The target is the purine-binding chemotaxis protein CheW from Ectothiorhodospira.

Target sequence: MNLVKSHDTHQESGEDNADALSQYLSFQIKGESYAIGILSIREIIQYGRVTSVPMMPDFIHGVINLRGAVVPVIDLARRFGKSATQINRRTCVVLIELPNEGGENETQLLGLLVDTVNEVVDIPPEAVLPPPAFGSRIRSDFILGMGKLADDFIIVLNVPRILSRGDMEWVNQLDHSALKADAN

Starting nanobody, numbered sequentially along the chain: QVQLVESGGGLVQAGGSLRLSCAASGATFSDLSFTWFRQAPGKEREFVAAVSSDGGFTTYLPSVKGRFTISRDNAKNTVYLQMSSLKPEDTAVYYCGGNEYGSISLGPNPDYWGQGTQVTVSS

This is the structural model for those sequences.
């Protein structure tokens, strides 16, 4: 009983988050690698039971119940205009926190369905280069930048831009409806 | 409720090895995922390595990848961090963090913390 769950993080120095600002989770969508800054990531969950919700855009895979919270799950492959993610034992849901509309203290949890999670990589801010003007494999507004690795580049996603404001309104309505539909 | 107890820290010369242990009790061990964090003087706690509840996913801080190995032994209710090729910059207090429901925390916000064990790497 000497365990205490800590939820208060002290941030006194100006460099207390510097290493985390350079760290990204690498994952794959249809054989291509993408990255999201780890400060946006709350959890990684192995794919499990997901409740389908009818009449949603095809990039909305469904919802999951995470410790009582309803979390919408976005199929990133579909959002990128590709075929649906094929579910297997490596499939993961990467949980991210986004600021709520209006910028209050409220945050929105979203799950990103990905083919597999690779590793955490270090990409200093100066190694995140501007997105290419042409030749992007996905919409350019989804791209925060190109992360330079030793011998390669990785697409760093602009997580807030993956869903539009209208998409977020649909997601908020889903939160209430899906819980009612799934309640035995 | 859930207890996490780290052991295995100590003083070691650069290039040396240590194995940290995190013994867990008070919950079904196979339902927990585990993350090792470390905190160097004057720094925030940082993610070092994580292992999922079913053992199928592991991930590492880039600066320790290839030198550190996280593993779990469900029969002993213990998580290990095997540390090799240690460097002075690995000097820190190492903490075991645990999460219920099989999720892995990459930030310093797991459901449960151990008390930490000091690792000191001399040059």
């Amino acid at each position: 009983m000497n365990l205490v769950k800590s939820h208060d993080t002290h941030q006194e120095s100006g460099e207390d988050n510097a290493d985390a600002l350079s760290q990204y989770l690498s994952f794959q969508i249809k054989g291509e690698s993408y990255a999201i800054g780890i400060l946006s990531i709350r959890e990684i969950i192995q794919y499990g039971r997901v409740t389908s919700v009818p009449m949603m855009p095809d990039f909305i895979h469904g919802v999951i119940n995470l410790r009582g919270a309803v979390v919408p799950v976005i199929d990133l492959a579909r959002r990128f205009g590709k075929s649906a993610t094929q579910i297997n034992r490596r499939t993961c849901v990467v949980l991210i926190e986004l600021p709520n509309e209006g910028g209050e203290n409220e945050t929105q949890l979203l799950g990103l369905l990905v083919d597999t999670v690779n590793e955490v990589v270090d990409i200093p801010p100066e190694a995140v280069l501007p997105p290419p003007a042409f030749g992007s494999r996905i919409r350019s507004d989804f791209i925060l930048g190109m992360g330079k690795l030793a011998d390669d580049f990785i697409i760093v996603l602009n997580v807030p831009r993956i869903l539009s404001r209208g998409d977020m309104e649909w997601v908020n309505q889903l939160d209430h409806s899906a819980l009612k539909a799934d309640a035995n | 409720q859930v207890q996490l107890v780290e052991s295995g820290g100590g003083l070691v010369q650069a290039g040396g090895s240590l194995r940290l242990s995190c013994a867990a009790s008070g919950a079904t061990f196979s339902d927990l995922s585990f993350t090792w964090f470390r905190q160097a003087p004057g720094k925030e706690r940082e993610f070092v390595a994580a292992v999922s509840s079913d053992g199928g996913f592991t991930t590492y801080l880039p600066s320790v990848k290839g030198r550190f190995t996280i593993s779990r032994d469900n029969a002993k209710n213990t998580v290990y961090l095997q540390m090799s090729s240690l460097k002075p910059e690995d000097t820190a207090v190492y903490y075991c963090g645990g999460n219920e429901y099989g999720s892995i925390s990459l930030g310093p916000n797991p459901d449960y913390w151990g008390q930490g064990t000091q690792v000191t790497v001399s040059s």

All structures and binding changes here come from a prediction model's assessment of each variant's interface, not from measurement.

## Variant 1

Q: What happens when the binder's CDR3 loop takes three swaps: leucine 106 to glycine, asparagine 109 to threonine and aspartate 111 to histidine?

A: The modelled interface deteriorates, and the starting design remains the template for further swaps. Of the three original residues, only Leu106 has a steady contact, against the target's Ile44. Glycine has no side chain to offer there, a plausible cost, although the variant cannot be placed reliably enough to check.

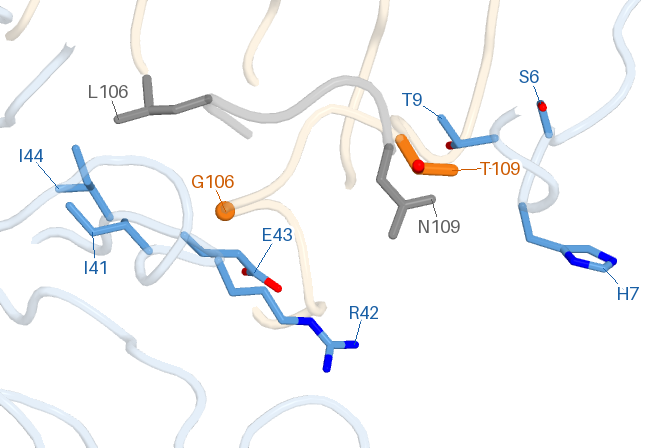
Leucine 106 to glycine and asparagine 109 to threonine, overlaid on the earlier pose, with old side chains gray, new ones orange and target residues, including Ile41 through Ile44, blue. The close-ups each come from a single predicted structure, whose polar contacts are dashed; the description keeps to bonds found in a majority of the models.

## Variant 2

Q: How does CDR3 respond to serine 103 to arginine, isoleucine 104 to phenylalanine and proline 108 to asparagine?

A: Predicted affinity is lower. In the template, Ser103 hydrogen-bonds to the target's Glu43, Ile104 pairs backbone to backbone with its Ile44, and Pro108 has no lasting contact. Larger side chains may crowd this stretch of target strand, but the new binding geometry is uncertain.

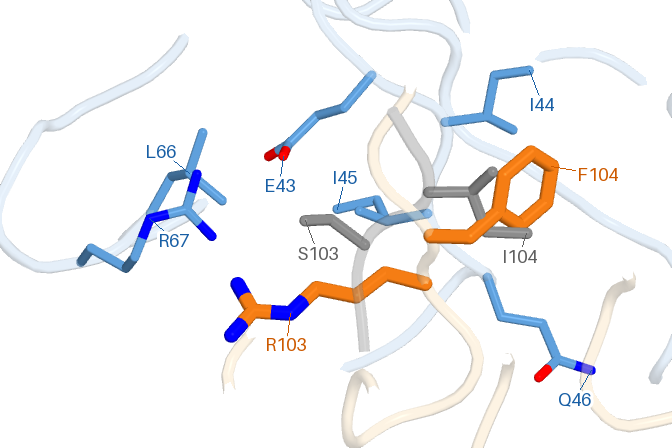
Serine 103 to arginine and isoleucine 104 to phenylalanine, with target residues Glu43 through Gln46, Leu66 and Arg67.

## Variant 3

Q: What about phenylalanine 57 to arginine and threonine 59 to serine in CDR2, with proline 110 to glycine in CDR3?

A: The modelled interface is worse, and no dependable pose emerges. The template's Phe57 rests on the target's Ile44 and Val117, a nonpolar patch unlikely to suit a charged arginine. Binder Thr59 also hydrogen-bonds to the backbone of target Val120, so either CDR2 swap could matter, as could loosening CDR3.

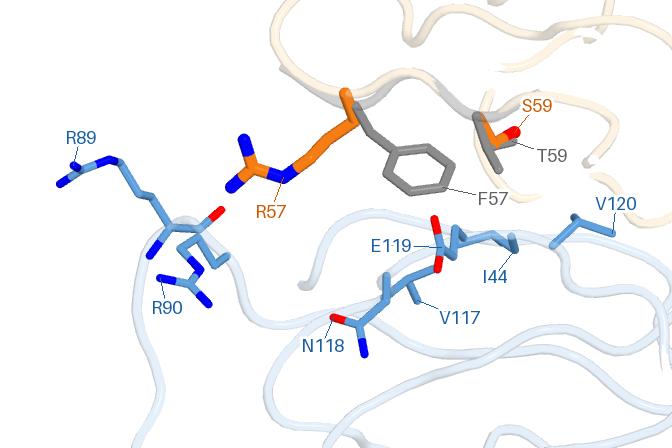
Phenylalanine 57 to arginine and threonine 59 to serine on the earlier pose, near target Ile44, Val117 and Val120.

## Variant 4

Q: Where do glycine 102 to leucine, leucine 106 to asparagine and aspartate 111 to serine, all in CDR3, leave the design?

A: They leave it with lower predicted affinity. The template's Gly102 only grazes target Ile44, whereas Leu106 packs against it. A polar asparagine is probably a poor partner for that hydrocarbon side chain, though the variant's own contacts are unresolved.

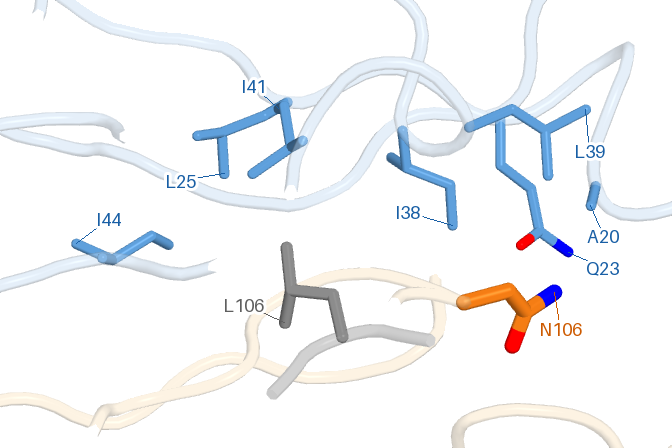
Leucine 106 to asparagine on the earlier pose, among target Leu25, Ile38, Ile41 and Ile44.

## Variant 5

Q: What follows from aspartate 54 to glutamine and phenylalanine 57 to glycine in CDR2, plus serine 103 to valine in CDR3?

A: The modelled interface deteriorates. Binder Asp54 hardly reaches target Gln46, but the other swaps remove the ring that covers target Ile44 and Val117 and the hydroxyl beside target Glu43. Without a trustworthy pose, both losses are only suspects.

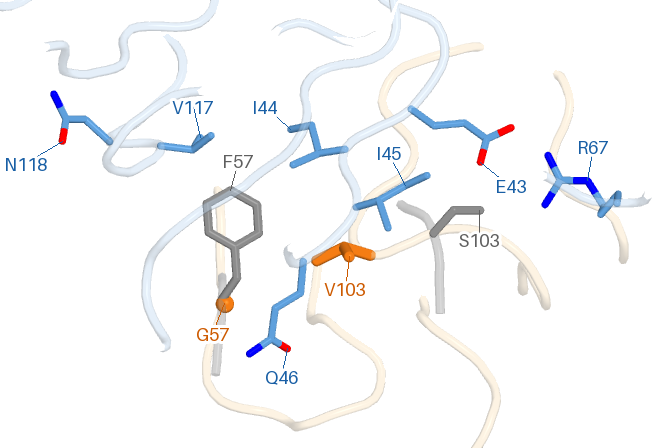
Serine 103 to valine and phenylalanine 57 to glycine on the earlier pose, with target Glu43, Ile44 and Val117.

## Variant 6

Q: And if phenylalanine 57 to glycine comes with glycine 102 to leucine and serine 103 to threonine?

A: Predicted affinity again falls below the template's, and the binder's placement is unclear. Threonine keeps a hydroxyl that might reach target Glu43, but the aromatic ring is still missing, and leucine adds bulk near target Ile44. The three effects cannot be separated here.

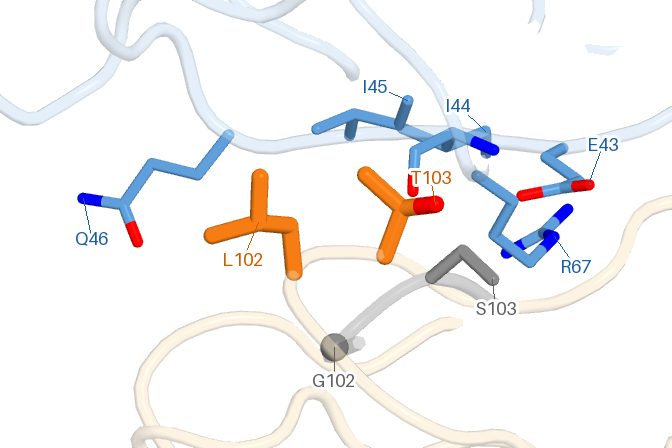
Serine 103 to threonine and glycine 102 to leucine on the earlier pose, along target Glu43 through Gln46.

## Variant 7

Q: How do aspartate 54 to threonine, threonine 59 to arginine and leucine 106 to phenylalanine fare across CDR2 and CDR3?

A: Together they worsen the modelled interface and yield no convincing pose. A long arginine may be unable to reproduce Thr59's hydrogen bond to the backbone of target Val120. Phenylalanine stays hydrophobic, but its flat ring may fit target Ile44 less well than leucine does.

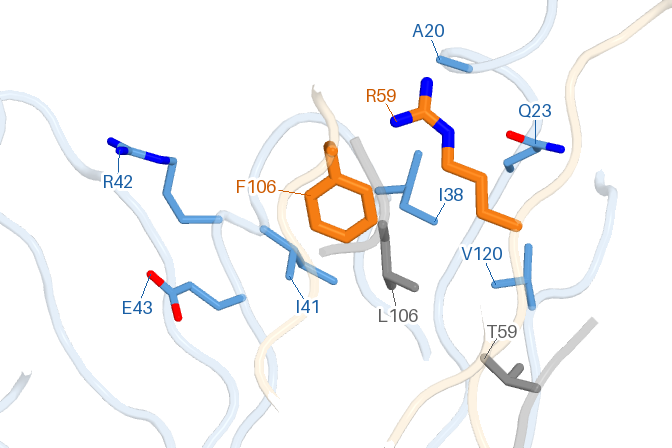
Leucine 106 to phenylalanine and threonine 59 to arginine, with target Ile38, Ile41 and Val120.

## Variant 8

Q: What is the effect of phenylalanine 57 to tryptophan in CDR2, with tyrosine 101 to serine and leucine 106 to histidine in CDR3?

A: Predicted affinity drops. All three template residues pack against the target: Phe57 on Ile44 and Val117, Tyr101 on Leu66, and Leu106 on Ile44. Their replacements are respectively larger, smaller and more polar, so each could disturb the fit, and the predicted complex is too uncertain to say which does.

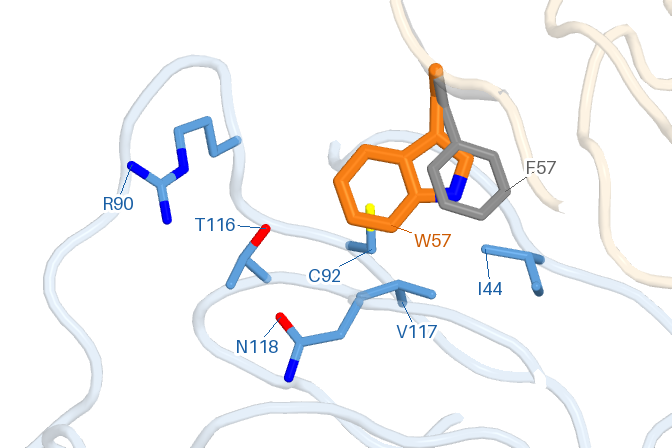
Phenylalanine 57 to tryptophan on the earlier pose, near target Ile44, Arg90 and Val117.

## Variant 9

Q: What does leucine 106 to isoleucine do on its own?

A: The modelled interface deteriorates, with no reliable pose. Isoleucine matches leucine in size and hydrophobicity but branches closer to the backbone. This suggests that the contact with target Ile44 is sensitive to shape or local conformation, at least within the present loop.

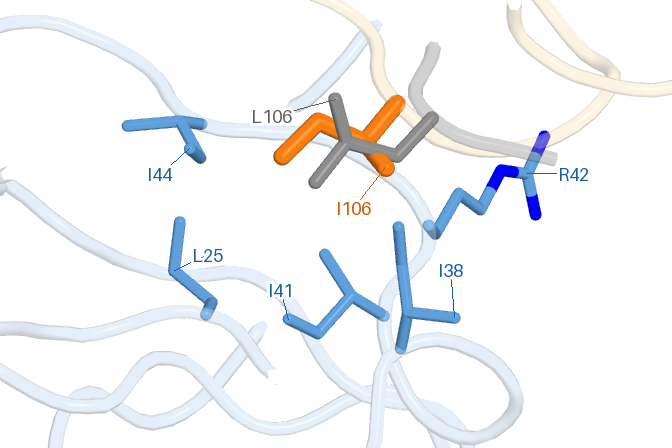
Leucine 106 to isoleucine, with target Leu25, Ile38, Ile41 and Ile44.

## Variant 10

Q: And serine 103 to threonine on its own?

A: Predicted affinity is essentially unchanged, so the starting design stays the template. The binder shifts, and Thr103 leans on target Ile45 where serine bonds to target Glu43. Binder Leu106 gains contact with target Leu25, while Phe57 leaves target Ile44. The gains and losses appear to cancel.

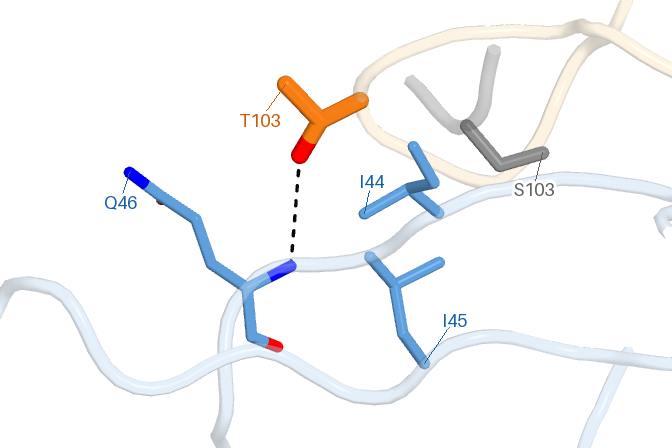
Serine 103 to threonine, with the old binder overlaid on the new pose, beside target Ile44, Ile45 and Gln46.

## Variant 11

Q: What comes of serine 103 to alanine, isoleucine 104 to leucine and leucine 106 to phenylalanine in CDR3?

A: The result is a poorer modelled interface, whose contacts cannot be read with confidence. Alanine lacks a hydroxyl for target Glu43, and the other swaps alter residues that hold target Ile44 through backbone pairing and packing. Any of these might loosen the loop.

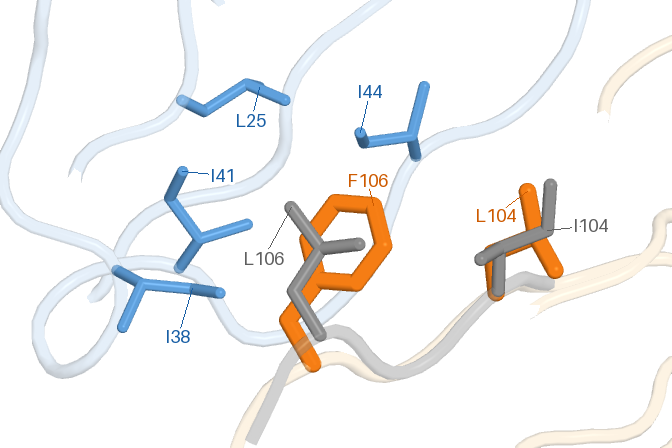
Leucine 106 to phenylalanine and isoleucine 104 to leucine, with target Leu25, Ile38, Ile41 and Ile44.

## Variant 12

Q: What comes of glycine 102 to asparagine, leucine 106 to isoleucine and glycine 107 to alanine in the same loop?

A: The modelled interface improves greatly, and this variant becomes the template. Where Gly102 only brushes target Ile44, Asn102 packs against target Gln46 and hydrogen-bonds to it, including backbone to backbone. Ile106 keeps the contact with target Ile44 and adds its Ile38 and Ile41. Both Ile106 and Ala107, at a position with no steady contact before, pair with the backbone of target Arg42. Elsewhere, binder Phe57 loses target Ile44.

CDR3 now follows more of the target strand, much as one beta strand pairs with another. Replacing two flexible glycines may favor that shape. No single swap can take the credit, and since isoleucine alone lowers predicted affinity, its effect seems to depend on its companions.

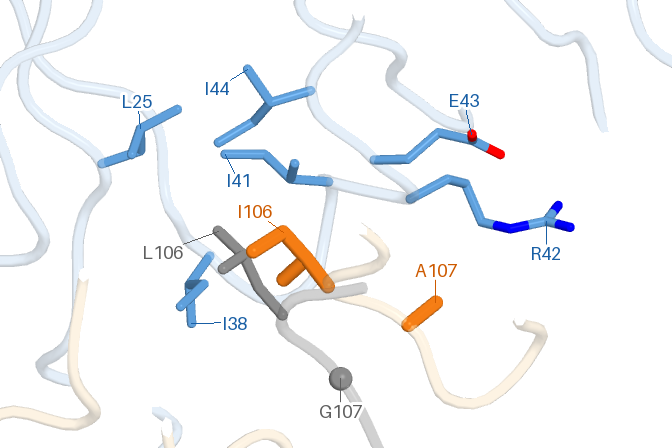
Leucine 106 to isoleucine and glycine 107 to alanine, with target Ile38 and Ile41 through Ile44.

## Variant 13

Q: How does the new template take phenylalanine 57 to alanine, serine 103 to arginine and isoleucine 104 to valine?

A: Predicted affinity is far lower, no credible pose remains, and the swaps are dropped. Alanine removes the ring lying on target Val117, and arginine replaces the small serine bonded to target Glu43. Valine could in principle keep Ile104's backbone bond to target Ile44, making the other two swaps likelier causes.

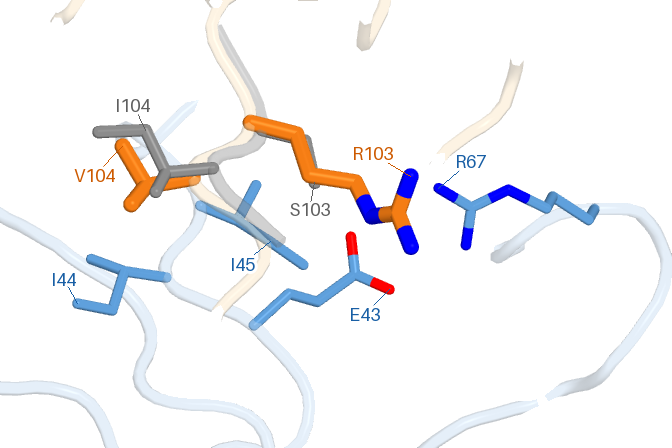
Serine 103 to arginine and isoleucine 104 to valine on the earlier pose, near target Glu43, Ile44, Ile45 and Arg67.

## Variant 14

Q: What does the single CDR3 swap serine 105 to alanine do?

A: Predicted affinity is higher, and the swap joins the template. Serine and alanine both merely skim target Arg42 and Glu43, and binder Asn102 loses a hydrogen bond to target Gln46 while keeping their backbone pairing. The contacts do not explain this gain.

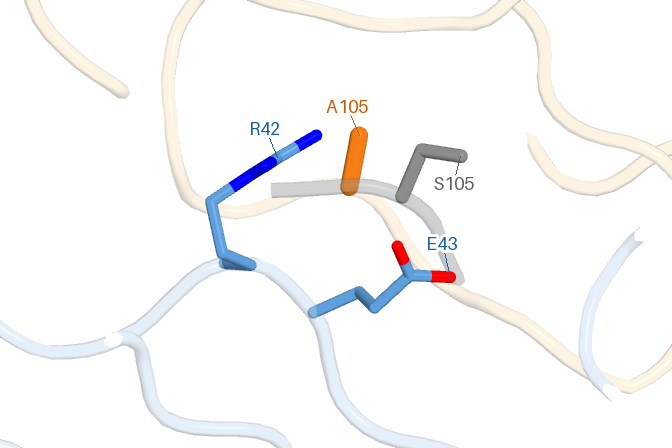
Serine 105 to alanine beside target Arg42 and Glu43.

## Variant 15

Q: What happens with threonine 59 to serine in CDR2, plus asparagine 99 to arginine and serine 103 to proline in CDR3?

A: The modelled interface deteriorates sharply, so the template stands. In it, Thr59 has only glancing contact with target Glu119 and Val120, as does Asn99 with target Glu43 and Arg67. Proline cannot donate serine's hydrogen bond to Glu43 and may distort the paired backbone, while the new arginine could repel Arg67. The pose is too doubtful to confirm either idea.

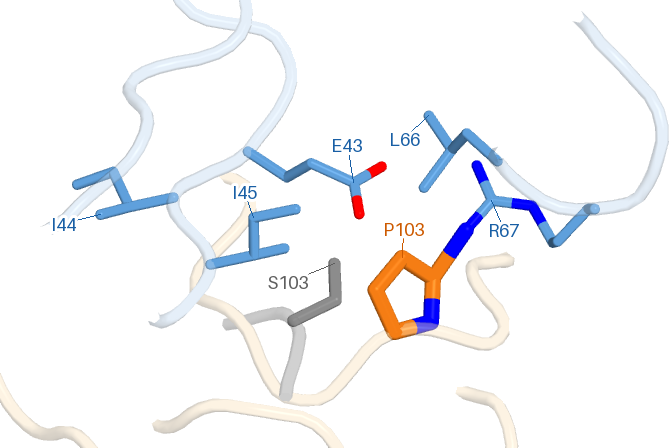
Serine 103 to proline, with target Glu43, Ile44, Ile45, Leu66 and Arg67.

## What the predictions favor

The best design is variant 14, with far higher predicted affinity than the start. It carries glycine 102 to asparagine, serine 105 to alanine, leucine 106 to isoleucine and glycine 107 to alanine.

Final sequence: QVQLVESGGGLVQAGGSLRLSCAASGATFSDLSFTWFRQAPGKEREFVAAVSSDGGFTTYLPSVKGRFTISRDNAKNTVYLQMSSLKPEDTAVYYCGGNEYNSIAIAPNPDYWGQGTQVTVSS

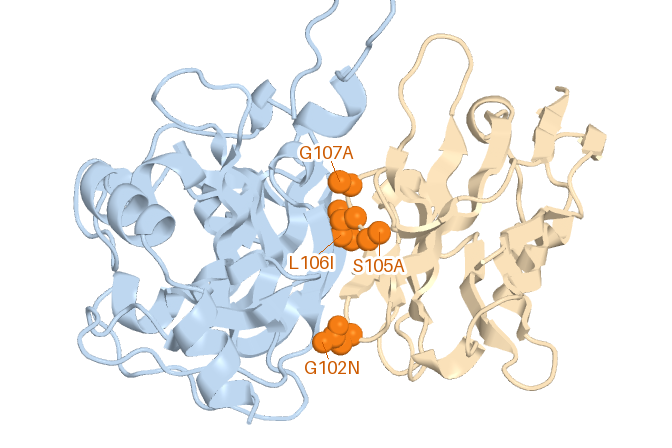
The final complex, with the target pale blue, the binder pale orange and side chains that differ from the start as orange spheres.

The predictions favor a CDR3 whose backbone pairs with the target's strand: binder Asn102 with Gln46, Ile104 with Ile44, and Ile106 and Ala107 with Arg42. They favor a small hydroxyl side chain at 103, alanine at 105 and, alongside Asn102 and Ala107, isoleucine at 106 against the target's Ile38, Ile41 and Ile44.

Around this core, binder Phe57 covers target Val117, and the framework's Phe47 and Pro62 meet target Val120. Binder Lys43, Lys65 and Asp111 form modelled salt bridges with target Asp19, Glu119 and Arg67, respectively.

The swaps to avoid appear to be those that replace Phe57, put arginine or proline at 103, or put glycine, polar or aromatic residues at 106. Each is seen only in combination with other swaps, so these cautions remain inferences.